Mutating an antibody Fv against the phosphomevalonate dehydratase small subunit

The target was the small subunit of phosphomevalonate dehydratase from Methanococcoides burtonii. The site combined helices bearing several hydrophobic side chains with neighboring loops rich in polar and charged residues.

Target sequence: MVTIKIECRTIARGVAEGEVLLSEDALSFLGNVDPKTGVVVDPGHAIYGECIRDKILVFPHGKGSTVGSYVIYQLKKNNVSPAAMINIDSEPIVAVGAIISDIPLVDRLDKDPFTIFKNGDRVKVDSTSGFVELMDR

Starting Fv: VH: QVQLQESGPGLVKPSQTLSLTCSFSGFSLSTSIVDVGWIRQPSGKGLEWLAYINDADEKQYNPSLKSRLTISKDTSKNQVSLKITSVTAADTAVYFCARLGMLGYDYWGQGTLVTVSS VL: DIQMTQSTSSLSASVGDRVTITCRASQRISEMLAWYQQKPGKAVKLLIYYASELHSGVPSRFSGSGSGTDYTLTISSLQQEDFATYFCQQHKSESFTFGQGTKLEIK

Predicted starting complex, target first:
Amino acid sequence: MVTIKIECRTIARGVAEGEVLLSEDALSFLGNVDPKTGVVVDPGHAIYGECIRDKILVFPHGKGSTVGSYVIYQLKKNNVSPAAMINIDSEPIVAVGAIISDIPLVDRLDKDPFTIFKNGDRVKVDSTSGFVELMDR
Amino acid sequence: QVQLQESGPGLVKPSQTLSLTCSFSGFSLSTSIVDVGWIRQPSGKGLEWLAYINDADEKQYNPSLKSRLTISKDTSKNQVSLKITSVTAADTAVYFCARLGMLGYDYWGQGTLVTVSS
Amino acid sequence: DIQMTQSTSSLSASVGDRVTITCRASQRISEMLAWYQQKPGKAVKLLIYYASELHSGVPSRFSGSGSGTDYTLTISSLQQEDFATYFCQQHKSESFTFGQGTKLEIK
Repeated sequence: MVTIKIECRTIARGVAEGEVLLSEDALSFLGNVDPKTGVVVDPGHAIYGECIRDKILVFPHGKGSTVGSYVIYQLKKNNVSPAAMINIDSEPIVAVGAIISDIPLVDRLDKDPFTIFKNGDRVKVDSTSGFVELMDR
Repeated sequence: QVQLQESGPGLVKPSQTLSLTCSFSGFSLSTSIVDVGWIRQPSGKGLEWLAYINDADEKQYNPSLKSRLTISKDTSKNQVSLKITSVTAADTAVYFCARLGMLGYDYWGQGTLVTVSS
Repeated sequence: DIQMTQSTSSLSASVGDRVTITCRASQRISEMLAWYQQKPGKAVKLLIYYASELHSGVPSRFSGSGSGTDYTLTISSLQQEDFATYFCQQHKSESFTFGQGTKLEIK
């Protein structure tokens, strides 16, 4: 099995592994995501209808209300949260949500995640050590 | 301690623009991860949410009033402002600003009365 | 847009009573609902968030419950300081609509 290691910045510590779900749109956790199901419920969103549960969720950054941090926490309590998150540059709403929910979060990967990853790729996020591994396709 | 204070004109004539300012002490807009919202209450009636602005200058408006509302932030003055265009008597209300934290609107101003009258 | 309805606009009660205030959403809101207390001359106070979670410093006689479209605020033993107007608010969508309020008055 060939793996590719990409260095990144640690935002919320932890280690997780899962399948990639790419979202080219920014996410507003308040409004875009149902905290009970983990499903993206905004019909205008790029990943409308997808479930983020147990995914390595890749999106450029969060947006919207500060309440979004608590939506991330509710996703974790309901067992429908991502396994980890990857941002281009994290903003405070998602950063706080990831930290209080113990969801690994990294940003500023040394390679563009939207170029190097595709949906269904198996990825390990080692936020504690500051790298992401593309494991298999 | 966190305090919010509304400032407004008191009286506005119909068809004019209503301008409101919220001033803050006990926290800084430039360093705090909070939203600031505006809520109004006509005499003897309920609360109507108007708008919020977040730390990244993103804005949301009440859809029924969106074409008439503008919210803005001046971090150097630690202030948030709301403008309502083309006012009518229906815009007569007490106007509150409030801080929206992760759990809800946790700090409110005391409100400022604005009367729209000829 | 999500409409919030408090069917009772005014309610009379005595100190020591158990009081229940209801709120209905026009669609399911996944328990994204807050309760607020308003008294004349005082700042509005957040009581309950996420339908059932007590905000810091709120007395334990206050509780919230509900799911789907139907939610309640309960005061288990009414105190003199609890006479106020109570509002529900949804935060499922970024429009943050309020119910029209329920005024709790002394009997």

HC and LC mark the antibody's heavy and light chains, each numbered sequentially rather than by an antibody scheme. All structures and effects on binding came from computation, not experiment.

The first variant carried LC Lys92→Tyr, in CDR-L3, where the lysine formed a salt bridge with target Asp34. It was predicted to bind far more tightly than the start and became the running best. The tyrosine lay against target Asp34 and hydrogen-bonded to it, while its backbone bonded to that of target Gly31. The ring probably supplied a broader, less flexible contact surface while preserving a polar interaction.

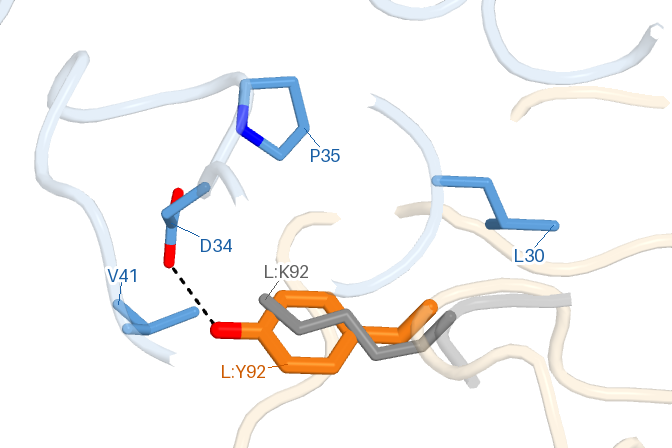
LC Lys92→Tyr, with the old side chain gray, the new one orange, and target Leu30, Asp34, Pro35 and Val41 blue. Here and below, any dashes link polar atoms that lie close in one sampled model; the text counts only contacts that most of the models share.

Next came HC Val34→Tyr/LC Ser30→Asp. The CDR-H1 valine only grazed target Thr66, while the CDR-L1 serine hydrogen-bonded to target Asp34 and touched Pro35 and Lys36. Predicted binding was far weaker. The new aspartate sat close to target Asp34, and LC Tyr92 lost its hold on that residue, suggesting repulsion between like charges. The new tyrosine still scarcely reached the target, although its bulk may have contributed.

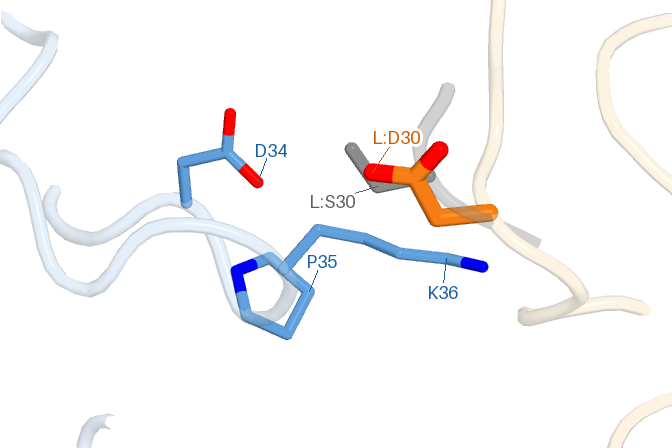
LC Ser30→Asp beside target Asp34, Pro35 and Lys36.

HC Met102→Ser/LC Glu53→Gln replaced a CDR-H3 methionine resting on target Ser69, Tyr70 and Ile100, and a CDR-L2 glutamate paired with target Lys77. The combination was predicted to be damaging. Serine reached only target Tyr70, glutamine made no lasting contact, and HC Leu103 and LC Tyr49 lost their contacts with that tyrosine. Reduced hydrophobic packing, the missing salt bridge, or both could have been responsible.

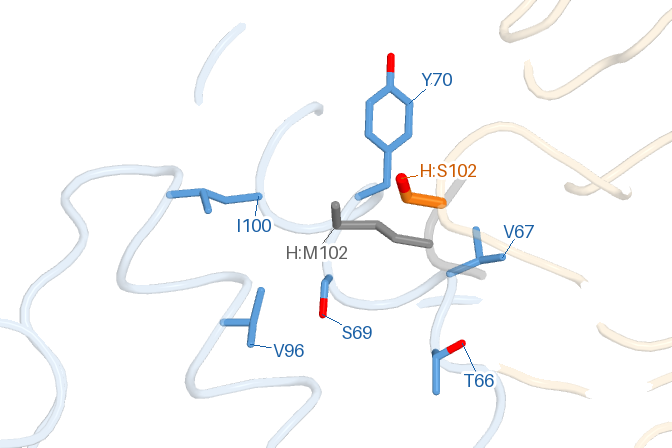
HC Met102→Ser with target Thr66, Val67, Ser69, Tyr70, Val96 and Ile100.

In LC His91→Arg, the original CDR-L3 histidine lightly brushed target Leu30 and Val67. This variant was predicted to bind more weakly. Arginine made only marginal contact with target Leu30, and HC Asp35 lost a hydrogen bond to target Thr66, although other contacts formed. A long, charged side chain probably suited these hydrophobic surroundings poorly.

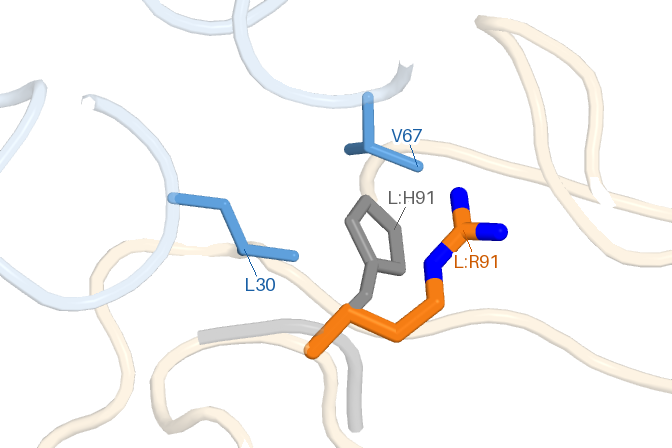
LC His91→Arg near target Leu30 and Val67.

HC Asp55→Tyr/HC Leu103→Val altered a CDR-H2 aspartate that hardly reached target Pro92 and a CDR-H3 leucine lying against target Tyr70. The pair was predicted to be advantageous and joined LC Tyr92 in the running best. HC Tyr55 hydrogen-bonded to target Glu91 and covered Pro92 and Ile93, while valine preserved the leucine's contact. The new contacts pointed to the tyrosine as the likelier cause, but neither mutation was examined alone.

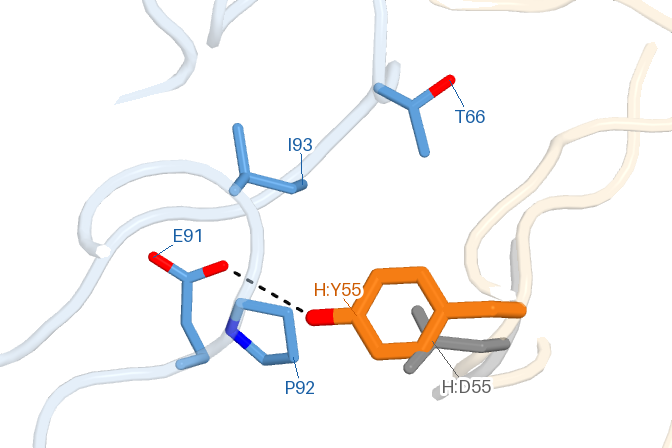
HC Asp55→Tyr with target Thr66, Glu91, Pro92 and Ile93.

HC Val34→Phe/LC Phe96→Tyr changed the valine near target Thr66 together with a CDR-L3 phenylalanine resting on target Leu30. Much weaker binding was predicted. LC Tyr96 kept that contact and added a hydrogen bond to target Ser65, but HC Asp35 lost its packing against target Ser65 and a hydrogen bond to Thr66. HC Phe34 remained at the fringe of the target. Either enlargement might have disturbed the polar network around HC Asp35.

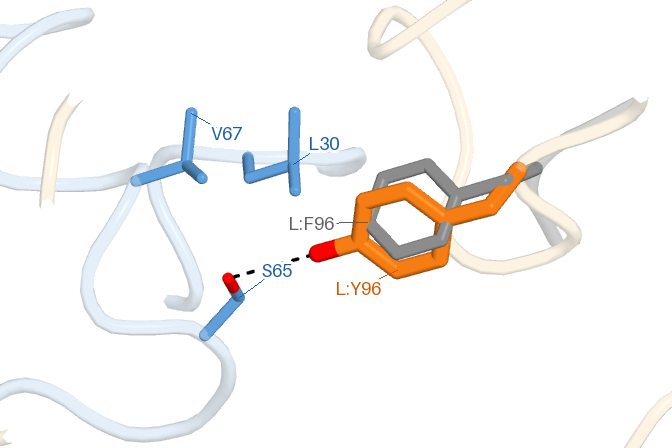
LC Phe96→Tyr with target Leu30, Ser65 and Val67.

LC Ser93→Thr added a methyl group to a CDR-L3 residue that skimmed target Gly31. It was predicted to be tolerated, with no clear gain, and was not retained. Threonine only brushed target Leu30 and Gly31, consistent with a peripheral position.

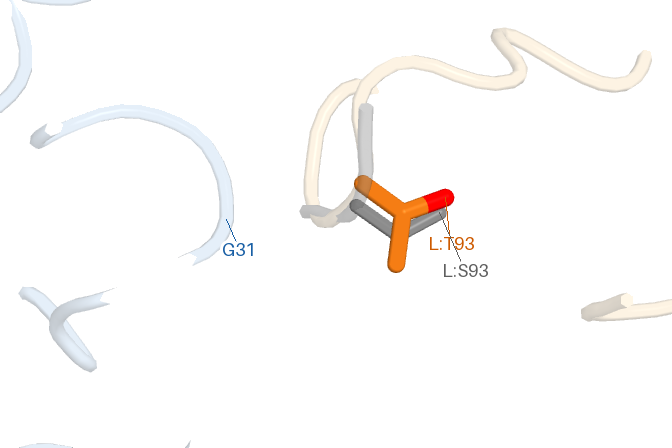
LC Ser93→Thr beside target Gly31.

LC Phe96→Tyr was then made alone, adding a hydroxyl to the ring against target Leu30. The mutation was predicted to be damaging. Again the tyrosine bonded to target Ser65 while HC Asp35 lost a bond to target Thr66, so the hydroxyl may have intruded on an existing polar arrangement. The larger predicted loss in the earlier pair suggested that HC Phe34 had carried a cost of its own.

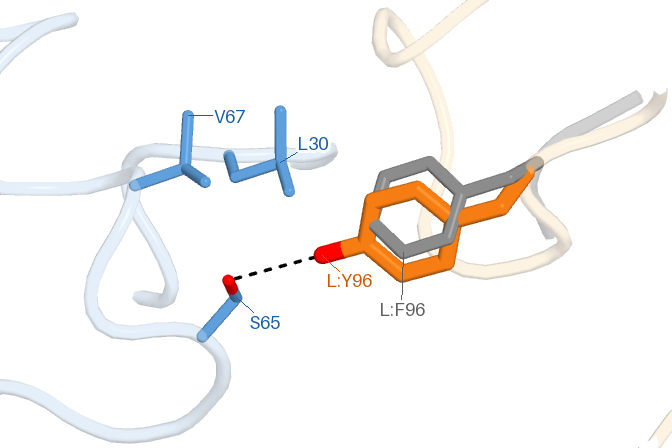
LC Phe96→Tyr as a single mutation, with target Leu30, Ser65 and Val67.

LC Tyr92→Asn put a small amide in place of the ring that contacted and hydrogen-bonded to target Asp34. The variant was predicted to bind more weakly than the running best. Asparagine lost both interactions and merely grazed target Leu30 and Gly31. Hydrogen-bonding ability was apparently insufficient without the tyrosine's reach and surface.

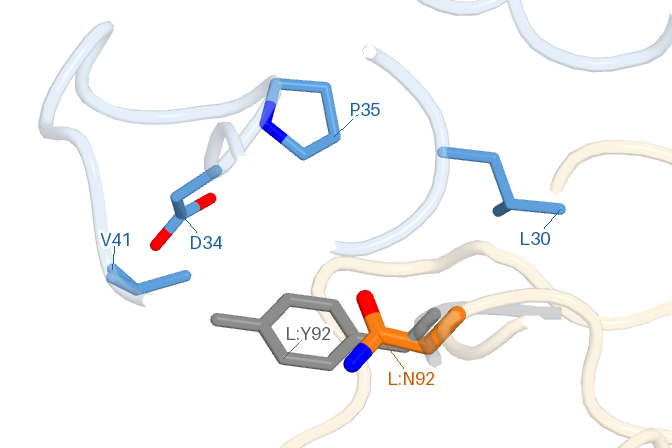
LC Tyr92→Asn with target Leu30, Asp34, Pro35 and Val41.

With LC Ser93→Tyr, the serine at the edge of target Gly31 became an aromatic residue. Predicted binding was essentially unchanged, and the running best kept its serine. The tyrosine did settle against target Gly31, but as with threonine, the side chain here seemed to matter little.

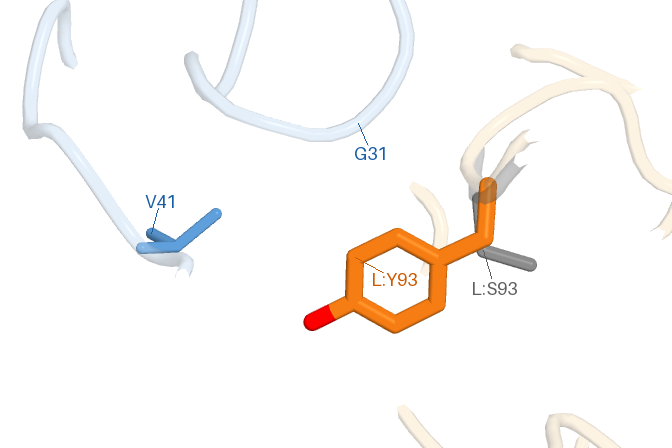
LC Ser93→Tyr near target Gly31 and Val41.

The framework mutation LC Tyr49→Ile replaced a ring lying against target Tyr70. It was predicted to be neutral and was not carried forward. Isoleucine scarcely reached target Tyr70, and HC Met102 and HC Val103 lost contact with it too. A new hydrogen bond from LC Glu53 to that tyrosine may have compensated.

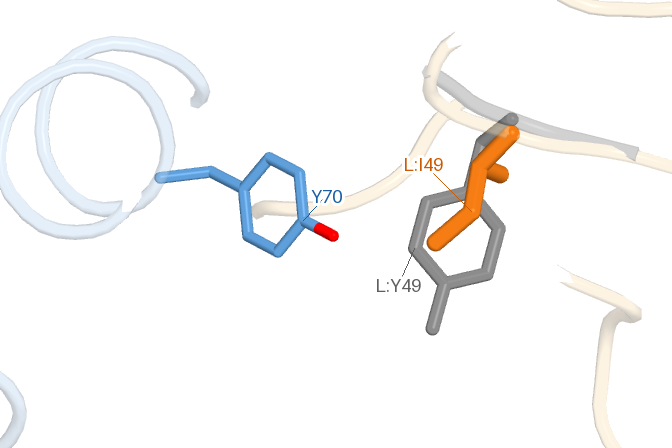
LC Tyr49→Ile beside target Tyr70.

HC Met102→Glu/LC His91→Leu changed the methionine, now contacting target Ser69 and Tyr70, and the histidine bordering target Leu30. Together they were predicted to leave binding about the same, so the running best stood. Glutamate retained only target Ser69, leucine lightly touched target Leu30 and Val67, and the HC Gly101 backbone bonded to target Thr66. The mutations could have been individually neutral or could have offset each other.

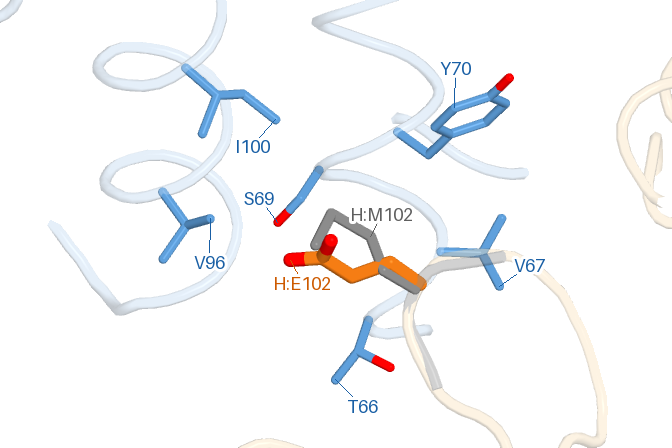
HC Met102→Glu with target Thr66, Val67, Ser69, Tyr70, Val96 and Ile100.

HC Ile33→Leu moved the branch point of a CDR-H1 side chain resting on target Pro92. It was predicted to be tolerated without benefit and was set aside. Leucine spread across target Thr66, Pro92, Ile93 and Val96, but packing was lost between HC Val103 and target Tyr70 and between LC Glu31 and target Lys36. Gains and losses probably balanced.

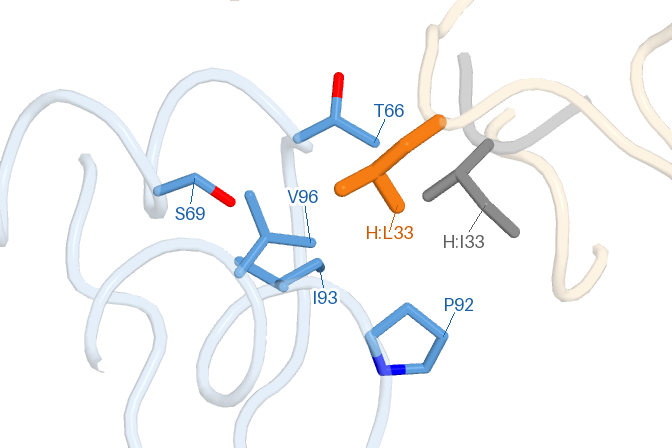
HC Ile33→Leu with target Thr66, Ser69, Pro92, Ile93 and Val96.

LC His91→Leu, made alone, replaced the histidine that brushed target Leu30. This variant was predicted to bind slightly more tightly and became the running best. Leucine made only glancing contact with target Leu30 and Val67, so the contacts did not clearly explain the gain. A nonpolar residue may have suited these neighbors better than histidine or arginine, and HC Glu102 may have masked that small benefit earlier.

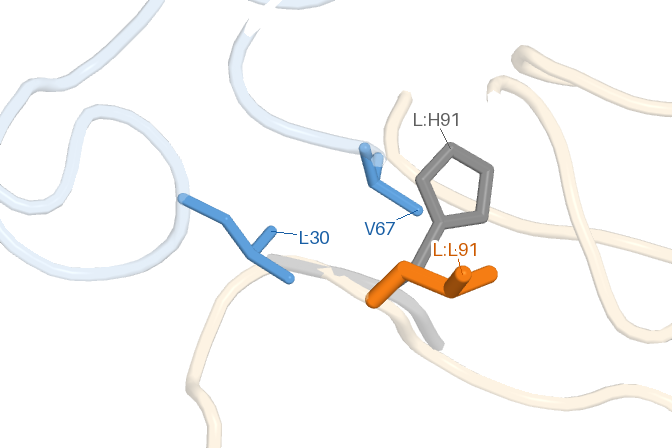
LC His91→Leu near target Leu30 and Val67.

The best design overall thus carried HC Asp55→Tyr/HC Leu103→Val/LC His91→Leu/LC Lys92→Tyr. Its interface was modelled with confidence, and it was predicted to bind far more tightly than the start.

Final Fv: VH: QVQLQESGPGLVKPSQTLSLTCSFSGFSLSTSIVDVGWIRQPSGKGLEWLAYINYADEKQYNPSLKSRLTISKDTSKNQVSLKITSVTAADTAVYFCARLGMVGYDYWGQGTLVTVSS VL: DIQMTQSTSSLSASVGDRVTITCRASQRISEMLAWYQQKPGKAVKLLIYYASELHSGVPSRFSGSGSGTDYTLTISSLQQEDFATYFCQQLYSESFTFGQGTKLEIK

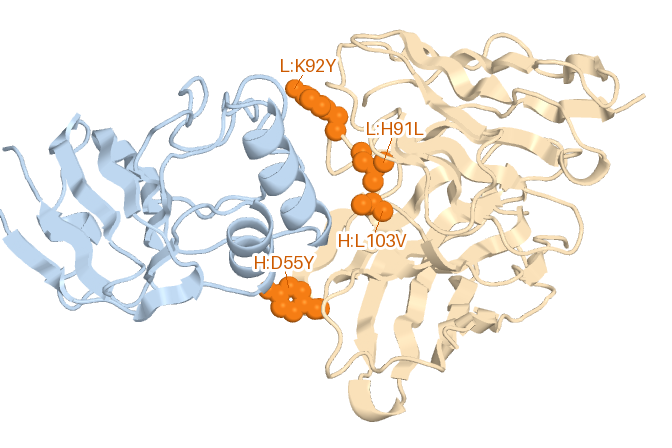
The final complex, with the target pale blue, the Fv pale orange, and side chains that differ from the start as orange spheres.

Against this target, the predictions favored tyrosines that both packed and hydrogen-bonded beside acidic residues: LC Tyr92 at target Asp34 and, less certainly, HC Tyr55 at target Glu91. They preferred nonpolar side chains near target Leu30, namely LC Phe96 and, slightly, LC Leu91. In the best model, polar HC Asp35, Tyr52, Asn54 and Glu58 held the target stretch from Lys63 to Thr66, while hydrophobic and aromatic HC Met102, HC Val103, LC Tyr49 and LC Tyr50 surrounded target Tyr70. HC 33, LC 49 and LC 93 accepted the substitutions tried.

The predictions disfavored arginine at LC 91, asparagine at LC 92 and tyrosine at LC 96. Paired mutations also cautioned against aromatic bulk at HC 34, a negative charge at LC 30 facing target Asp34, and shortening HC 102 while neutralizing LC 53. An added contact did not by itself ensure tighter predicted binding, particularly when established contacts were lost elsewhere.